Antibody mutants against the sensory/regulatory protein RpfC

The binder, an antibody Fv, covered a mostly helical face of the sensory/regulatory protein RpfC from Prochlorococcus, where a hydrophobic patch lies between basic side chains and a run of acidic ones. The target sequence may represent just one domain of the protein.

Target sequence: MNQTNSHNHIEKSGKTHPLTVAIVDDDPRVRELLKEEIQDEGHHVLSFESAETFLDNSSLESIDLVLLDLMMPGMNGLECLQQLHRQACHDKLPRIVVVSALSDPSKQRQVLEAGAESYVIKPDLFERLPTLLNGSTP

Starting Fv: VH: QVQLQQWGAGLLKPSETLSLTCAVYGVSKKIYRYYWIRQPPGKGLEWIGEISRRGRTKYNPSLKSRVTISVDTSKNQFSLKLSSVTAADTAVYYCARLSVLLSSNAFGVIDIWGQGTMVTVSS VL: DIQMTQSPSSLSASVGDRVTITCRASQSVSNNLNWYQQKPGKAPKLLIYAASSLQSGVPSRFSGSGSGTDFTLTISSLQPEDFATYYCQQLYRTPVTFGQGTKLEIK

Backbone model:
């Protein structure tokens, strides 16, 4: 494995710290694919088949990043994001990136206004993963 | 234009190890999985397994004990080894690419196939 | 494992006929069903993906329908170049599985 792609610069900072990433998506194929890709980058993954199971069963303090599907049966991603803010029992929420199958400027605006870090269409997600997993874009 | 080209020995004796290689040509920024699929003469298609660019594999449970798929990322090649072959392993072997789409209606497609290699296991 | 059963296993038809091939999955695959055409000595070629989406470059006489467990490939007006074997394939779970094939012959 070539070690250059997760770092532009190696160095001792080759310490990309493992993140804990939660995947919330009702499609089992999407969950499995994302889990594989994120684990291959050295991170821990928690996966949830619905917004409800995520809200009921996650410890937000242990999660660094949430990939939250927008369109799910039952509670959708926007509703989930809004509920997370209502449940804020502590000062800090994890980073939340909303993912969607299609570009929709109105939904993008809504999720950003509700506190999402960004809105990413699924076809672009894998190109964006390295940047998302490093915590920021230069 | 992305293409798959495959090669390897086509005639084996029982108990030998089948070994095939597939080269990937073309630019790739998307997520792909690379497949080996076989087709016995006059019969249907059987998925053998897959490998990712980073070497993660999944195998058909029916063949798992005998199959190894590996990748050489520096050469953009992946390979199949199938050990302890018998006449039942006689087939055309294809490498193929799964293109992951994740669009509103589709997870992915097998969009590119290699030309196929006939492997015959003699009695 | 998800078993894919095609019907019929073979059929004969004349140029110009409407041809219908069916595929049944042993459990729901949602819309993750692809159709391939294979001519003798050649690798399979993708025709339809996601049950009903036509692959680029494939003639519009080919169409697909269905979801869940029951799927149909239709050729609206058969052409001489359509004589081939057709396979459905699910992409919902590993192991990836194909139908046993439908051989379409000229009458």
């Amino acid at each position: 494995m070539n070690q250059t792609n997760s770092h532009n610069h190696i160095e001792k900072s080759g310490k990309t710290h493992p993140l804990t990433v939660a995947i919330v998506d009702d499609d089992p194929r999407v969950r499995e694919l994302l889990k594989e890709e994120i684990q291959d980058e050295g991170h821990h993954v928690l996966s949830f088949e619905s917004a409800e199971t995520f809200l009921d069963n996650s410890s937000l303090e242990s999660i660094d990043l949430v990939l939250l599907d927008l369109m799910m049966p039952g509670m959708n991603g926007l509703e989930c994001l809004q509920q997370l803010h209502r449940q804020a029992c502590h000062d800090k929420l994890p980073r939340i990136v909303v993912v969607s199958a299609l570009s929709d400027p109105s939904k993008q605006r809504q999720v950003l206004e509700a506190g999402a870090e960004s809105y990413v269409i699924k076809p672009d997600l894998f190109e964006r993963l390295p940047t998302l997993l490093n915590g920021s874009t230069p | 234009q992305v293409q798959l080209q495959q090669w390897g020995a086509g005639l084996l004796k029982p108990s030998e190890t089948l070994s095939l290689t597939c080269a990937v040509y073309g630019v790739s920024k998307k997520i792909y999985r690379y497949y080996w699929i076989r087709q016995p003469p006059g019969k249907g298609l059987e998925w053998i397994g897959e490998i990712s660019r980073r070497g993660r594999t999944k195998y058909n449970p029916s063949l798992k004990s005998r199959v190894t798929i590996s990748v050489d990322t520096s050469k953009n090649q992946f390979s199949l080894k199938l050990s302890s072959v018998t006449a039942a392993d006689t087939a055309v072997y294809y490498c193929a690419r799964l293109s992951v789409l994740l669009s509103s209606n589709a997870f992915g497609v097998i969009d590119i196939w290699g030309q196929g290699t006939m492997v015959t296991v003699s009695s | 494992d998800i078993q894919m059963t095609q019907s019929p296993s073979s059929l004969s038809a004349s140029v110009g006929d409407r041809v219908t091939i069916t595929c049944r999955a042993s459990q729901s695959v949602s819309n993750n069903l692809n159709w391939y055409q294979q001519k003798p000595g050649k690798a399979p070629k993708l025709l339809i993906y996601a049950a009903s989406s036509l692959q680029s470059g494939v003639p519009s006489r080919f169409s697909g329908s269905g979801s869940g467990t029951d799927f149909t490939l239709t050729i609206s007006s058969l052409q001489p170049e359509d004589f081939a074997t057709y396979y459905c394939q699910q992409l919902y779970r590993t192991p990836v599985t194909f139908g046993q094939g439908t051989k379409l012959e000229i009458k």

Heavy- and light-chain residues carry the prefixes H: and L:, and unprefixed residues belong to the target. Numbering is sequential along each chain and follows no antibody scheme. All structures and binding outcomes here were computed, and none was measured.

In the starting model, CDR-H3 lay across R29, L33, K122 and F126, while basic residues from CDR-H1 and CDR-H2 faced E32, E36, E37, D40 and E41. The light chain reached P28 and R29. Each mutant was compared with the parent sequence, meaning the best design up to that point.

1. With H:V100I in CDR-H3, predicted affinity rose. Valine had rested against L33, and isoleucine kept that same partner. The added carbon probably filled the space beside the target leucine a little more completely while preserving the branched, nonpolar shape. This mutant became the parent sequence.

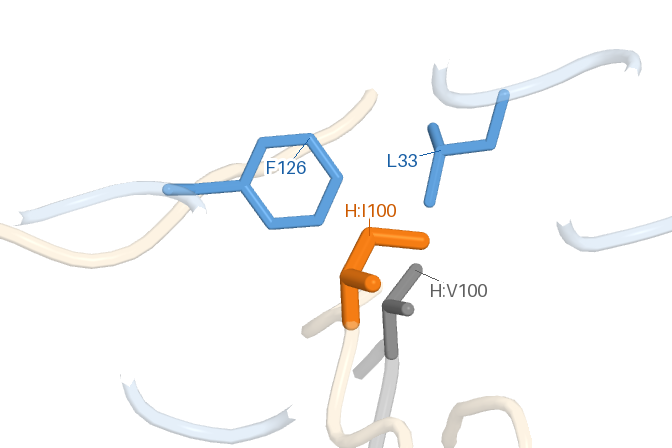
H:V100I beside L33 and F126, with the old side chain in gray, the new one in orange and target residues in blue. These views use one predicted model apiece and draw its polar contacts as dashes; a bond that most other predictions lack is treated as absent in the text.

2. Combining H:R33H in CDR-H1 with L:Y92F in CDR-L3 made predicted binding much weaker. The arginine had formed salt bridges with both E36 and E37, whereas the shorter, largely uncharged histidine only grazed L33. H:R54 picked up E37, but H:L102 lost L33. In the light chain, phenylalanine settled against P28, which tyrosine had merely brushed. Losing the double salt bridge was the likelier cause, although the mutations were not tested apart. Neither was kept.

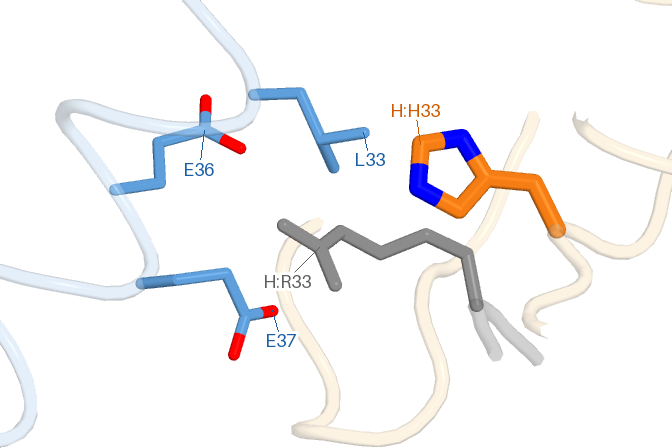
H:R33H with the target's L33, E36 and E37.

3. H:R56Y in CDR-H2 was predicted to weaken binding. Tyrosine still leaned on E36, as arginine had, but could not replace the salt bridge to D40. Although H:R54 took up that bridge, H:R33 lost its pairing with E37 and H:K58 its pairing with E36. This acidic stretch seemed to need the positive charge as well as the packing, and the arginine stayed.

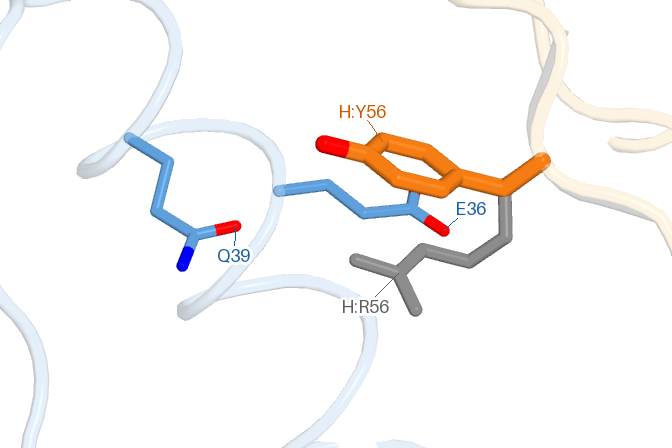
H:R56Y near E36 and Q39, with the old binder superimposed on the new pose.

4. The modelled interaction got weaker when H:F107Y in CDR-H3 was paired with L:Y92E. Tyrosine at H:107 kept the phenylalanine's contacts with R29 and L33, and the new glutamate turned a marginal contact into a salt bridge with R29. The contacts alone therefore did not explain the decline. Partly burying a hydroxyl or a carboxylate may have cost more than the bridge returned. The parent sequence was retained.

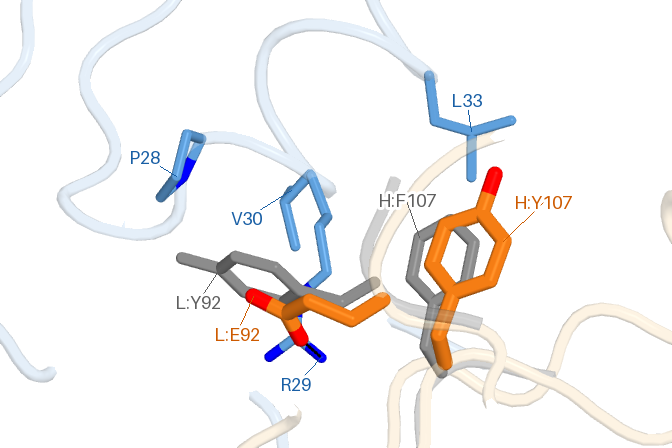
H:F107Y and L:Y92E around P28, R29, V30 and L33.

5. Two CDR-H3 mutations, H:L102P and H:S104E, together made predicted affinity fall sharply. The leucine had spanned L33, K122 and F126, while proline only just reached P123. Glutamate at H:104 lay against the target's L102, which serine had only skimmed. The Fv moved on the surface, and both H:I100 and H:F107 came off L33. New contacts, including H:I100 with F126, did not compensate. Proline may have both removed an anchor and distorted the loop, though the glutamate could have contributed. Both were discarded.

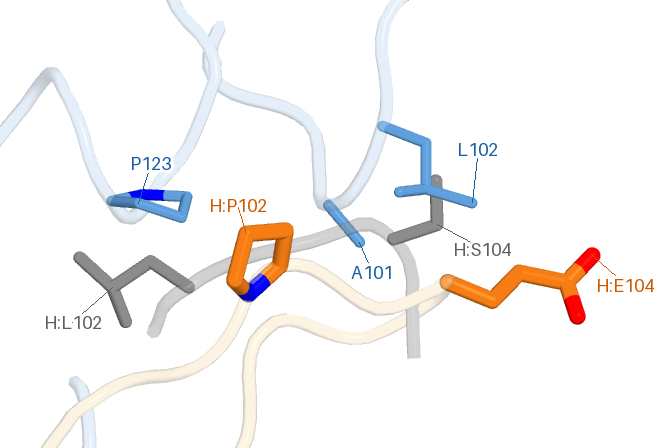
H:L102P and H:S104E near the target's A101, L102 and P123, with the old binder overlaid on the new pose.

6. At the same two positions, H:L102F with H:S104D gave weaker predicted binding. Phenylalanine kept all three of the leucine's partners and added V30, while aspartate made only a glancing contact with A101. Touching more residues was evidently not enough. The ring may have fitted less comfortably than leucine, or the acid may have been poorly placed beside a nonpolar loop with no charged partner. The parent sequence stood.

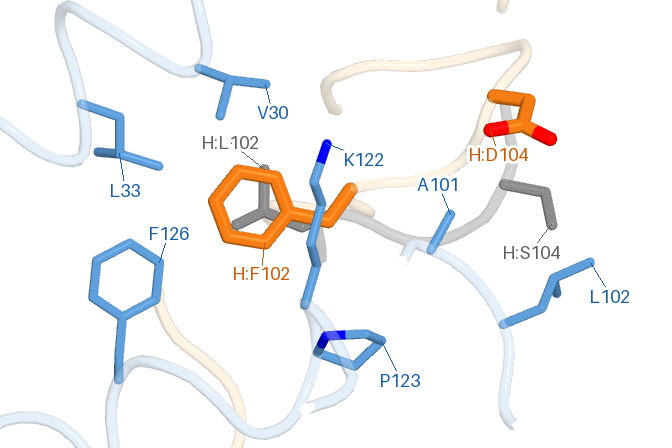
H:L102F and H:S104D among the target's V30, L33, A101, L102, K122, P123 and F126.

7. H:I31L in CDR-H1 and L:N32D in CDR-L1 were together predicted to strengthen binding. Isoleucine had touched E37 and F126, and leucine, which branches farther from the backbone, reached L33 as well. At L:32, a hydrogen bond to R29 became a salt bridge with almost no change in side-chain size. A close approach between the like charges of H:E50 and E36 also disappeared. Either mutation could plausibly have helped, and both entered the parent sequence.

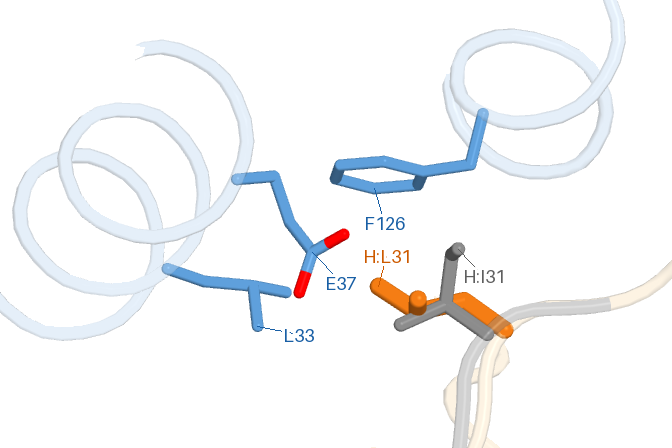
H:I31L against L33, E37 and F126.

8. Predicted affinity fell with H:F107N. The phenylalanine ring had covered R29 and L33, but the small, polar asparagine held no lasting contact with the target. Nearby, H:L102 traded L33 for V30. In CDR-H2, H:R56 gained a salt bridge to E36 and H:R54 lost its hydrogen bond to the D40 backbone. As a lone mutation, this pointed to the value of a large nonpolar surface at H:107, and phenylalanine remained.

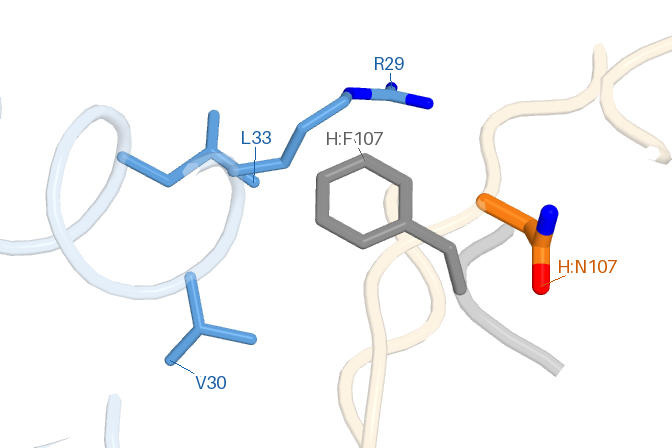
H:F107N beside R29, V30 and L33.

9. H:L102Y on its own made the modelled interaction far weaker. Tyrosine kept none of the leucine's contacts with L33, K122 and F126, and the neighbouring H:L101 moved onto the latter two. Since phenylalanine had been able to occupy this site, bulk alone was an incomplete explanation. The hydroxyl probably made the ring too long or too polar for the patch. The mutation was dropped.

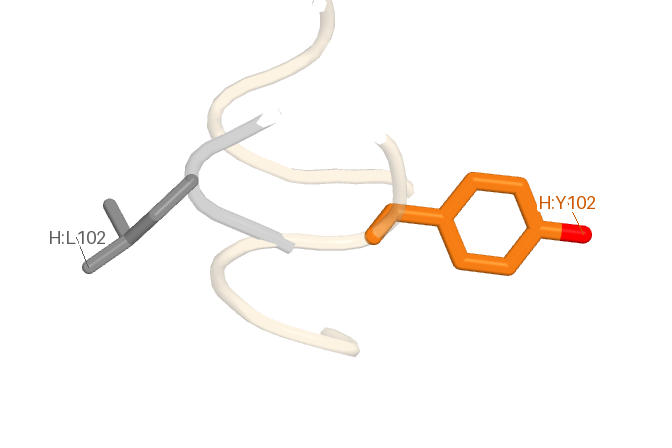
H:L102Y with the old binder superimposed on the new pose and no target residue near enough to draw.

10. Predicted binding was stronger with H:Y32P and H:Y34W in CDR-H1. Neither position engaged the target consistently before or after mutation, but H:K30 gained a hydrogen bond to the backbone of P123. The effect was presumably indirect: proline restricts the backbone and tryptophan can fill space within the Fv, so either might have repositioned the loop. The pair was carried into the parent sequence.

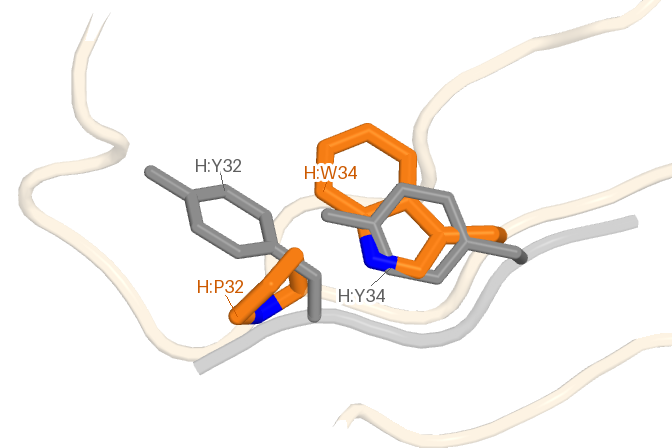
H:Y32P and H:Y34W, with no target residue close enough to appear.

11. A mutant carrying H:L102V and L:D32T showed a large fall in predicted affinity. The shorter valine kept K122 and F126 but no longer reached L33, and threonine gave up the salt bridge to R29. The Fv shifted, bringing H:A106 onto R29 and V30 and H:E50 back near E36. The H:K30 hydrogen bond went, as did the contacts of H:F107 with R29 and of H:S104 with the target's L102. Two attachment points had changed at once, so the loss could not be assigned to either. Both mutations were rejected.

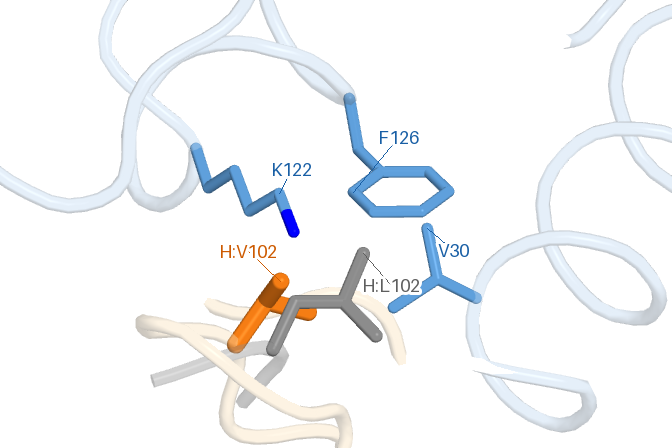
H:L102V near V30, K122 and F126, with the old binder overlaid on the new pose.

12. H:S52G in CDR-H2 left predicted binding essentially unchanged. Serine had only brushed D40, and glycine made no persistent contact. The Fv sat somewhat differently and H:L31 lost L33 at no apparent net cost, which suggested that neither this serine nor that particular contact was essential. With nothing gained, the parent sequence kept its serine.

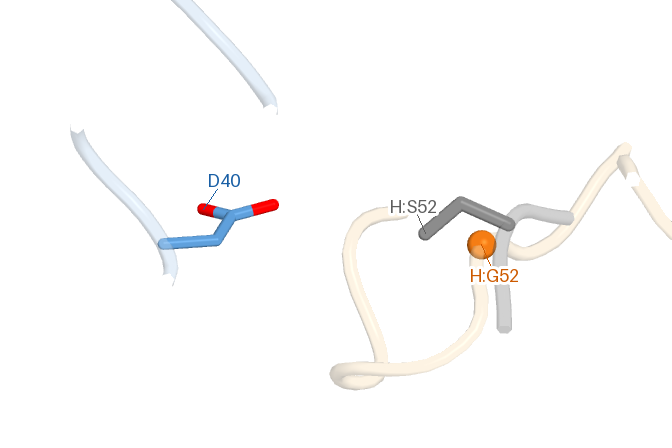
H:S52G next to D40.

13. The pair H:L31I and L:D32S was predicted to weaken binding. The restored isoleucine touched E37 and F126 but not L33, and serine offered R29 a hydrogen bond in place of the salt bridge. H:K30 also lost its hold on the P123 backbone. This roughly reversed the chemistry of mutant 7 and supported leucine and aspartate as a pair, again without separating their contributions. Both remained in the parent sequence.

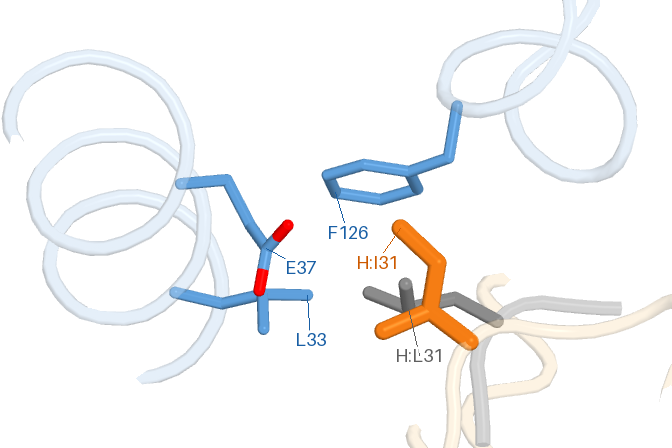
H:L31I with L33, E37 and F126.

14. With H:L31S and, in CDR-L3, L:L91H, the modelled interaction got much weaker. Serine hydrogen-bonded to E37 and still touched F126 but lost L33, while histidine gave up the leucine's faint contact with R29. The Fv slid, placing H:A106 against R29 and V30. H:L102 left L33, H:S104 left the target's L102, and the H:K30 hydrogen bond broke. Replacing either leucine with a polar residue might have unsettled the loops, and neither mutation was kept.

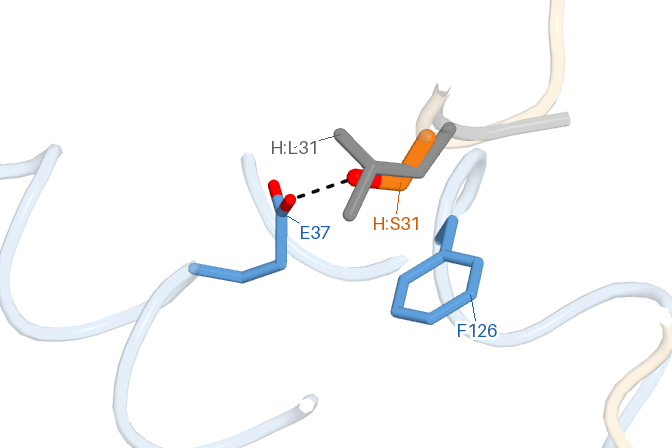
H:L31S near E37 and F126, with the old binder superimposed on the new pose.

15. H:R53W in CDR-H2, together with L:L91I, greatly lowered predicted affinity. The arginine had formed a salt bridge with E37, whereas tryptophan lay against M1 at the target's N terminus, probably a poor substitute. Isoleucine at L:91 lost the slight contact with R29. The missing charge pair was the more obvious explanation, but L:91 had also changed in the previous mutant, so a structural role for that leucine remained possible. The parent sequence was unchanged.

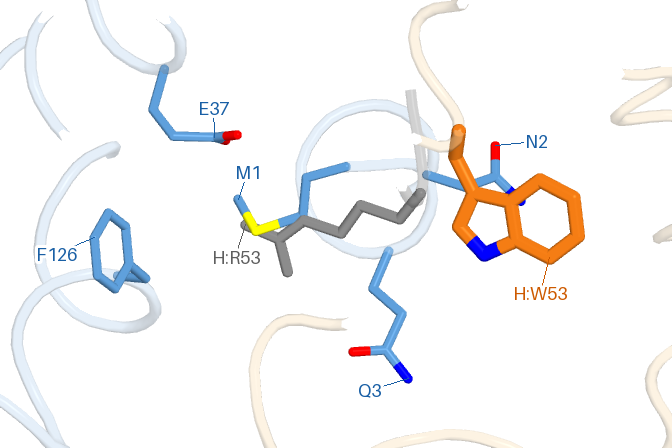
H:R53W with M1, N2, Q3, E37 and F126.

The best design overall was mutant 10, which carried H:I31L, H:Y32P, H:Y34W, H:V100I and L:N32D. Its predicted binding was far stronger than that of the starting Fv, although the modelled interface was only moderately confident.

Final Fv: VH: QVQLQQWGAGLLKPSETLSLTCAVYGVSKKLPRWYWIRQPPGKGLEWIGEISRRGRTKYNPSLKSRVTISVDTSKNQFSLKLSSVTAADTAVYYCARLSILLSSNAFGVIDIWGQGTMVTVSS VL: DIQMTQSPSSLSASVGDRVTITCRASQSVSNDLNWYQQKPGKAPKLLIYAASSLQSGVPSRFSGSGSGTDFTLTISSLQPEDFATYYCQQLYRTPVTFGQGTKLEIK

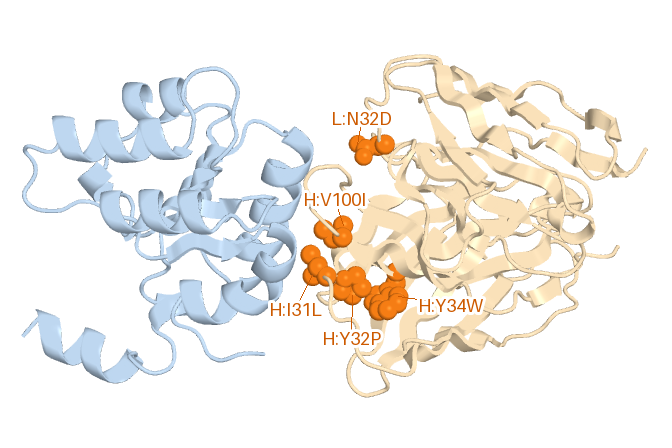
The final complex, with the target in pale blue, the binder in pale orange and side chains that differ from the start as orange spheres.

The predictions favored nonpolar cover of the patch around L33 and F126: isoleucine at H:100, leucine at H:31 and H:102, and phenylalanine at H:107. H:102 looked especially particular, since every mutant that changed it had weaker predicted binding, though only tyrosine was tested alone.

Around that patch, the models favored complementary charge. Arginines at H:33, H:53, H:54 and H:56, with lysine at H:58, met the acidic run of E36, E37, D40 and E41, and aspartate at L:32 met R29. Proline at H:32 and tryptophan at H:34 were favored as a pair, perhaps for positioning H:K30 against the P123 backbone.

The predictions argued against trading the acid-facing arginines for aromatic residues and against putting polar side chains on the hydrophobic patch. More tentatively, because these changes only came in pairs, they disfavored acids at H:104 or L:92 and replacing the leucine at L:91.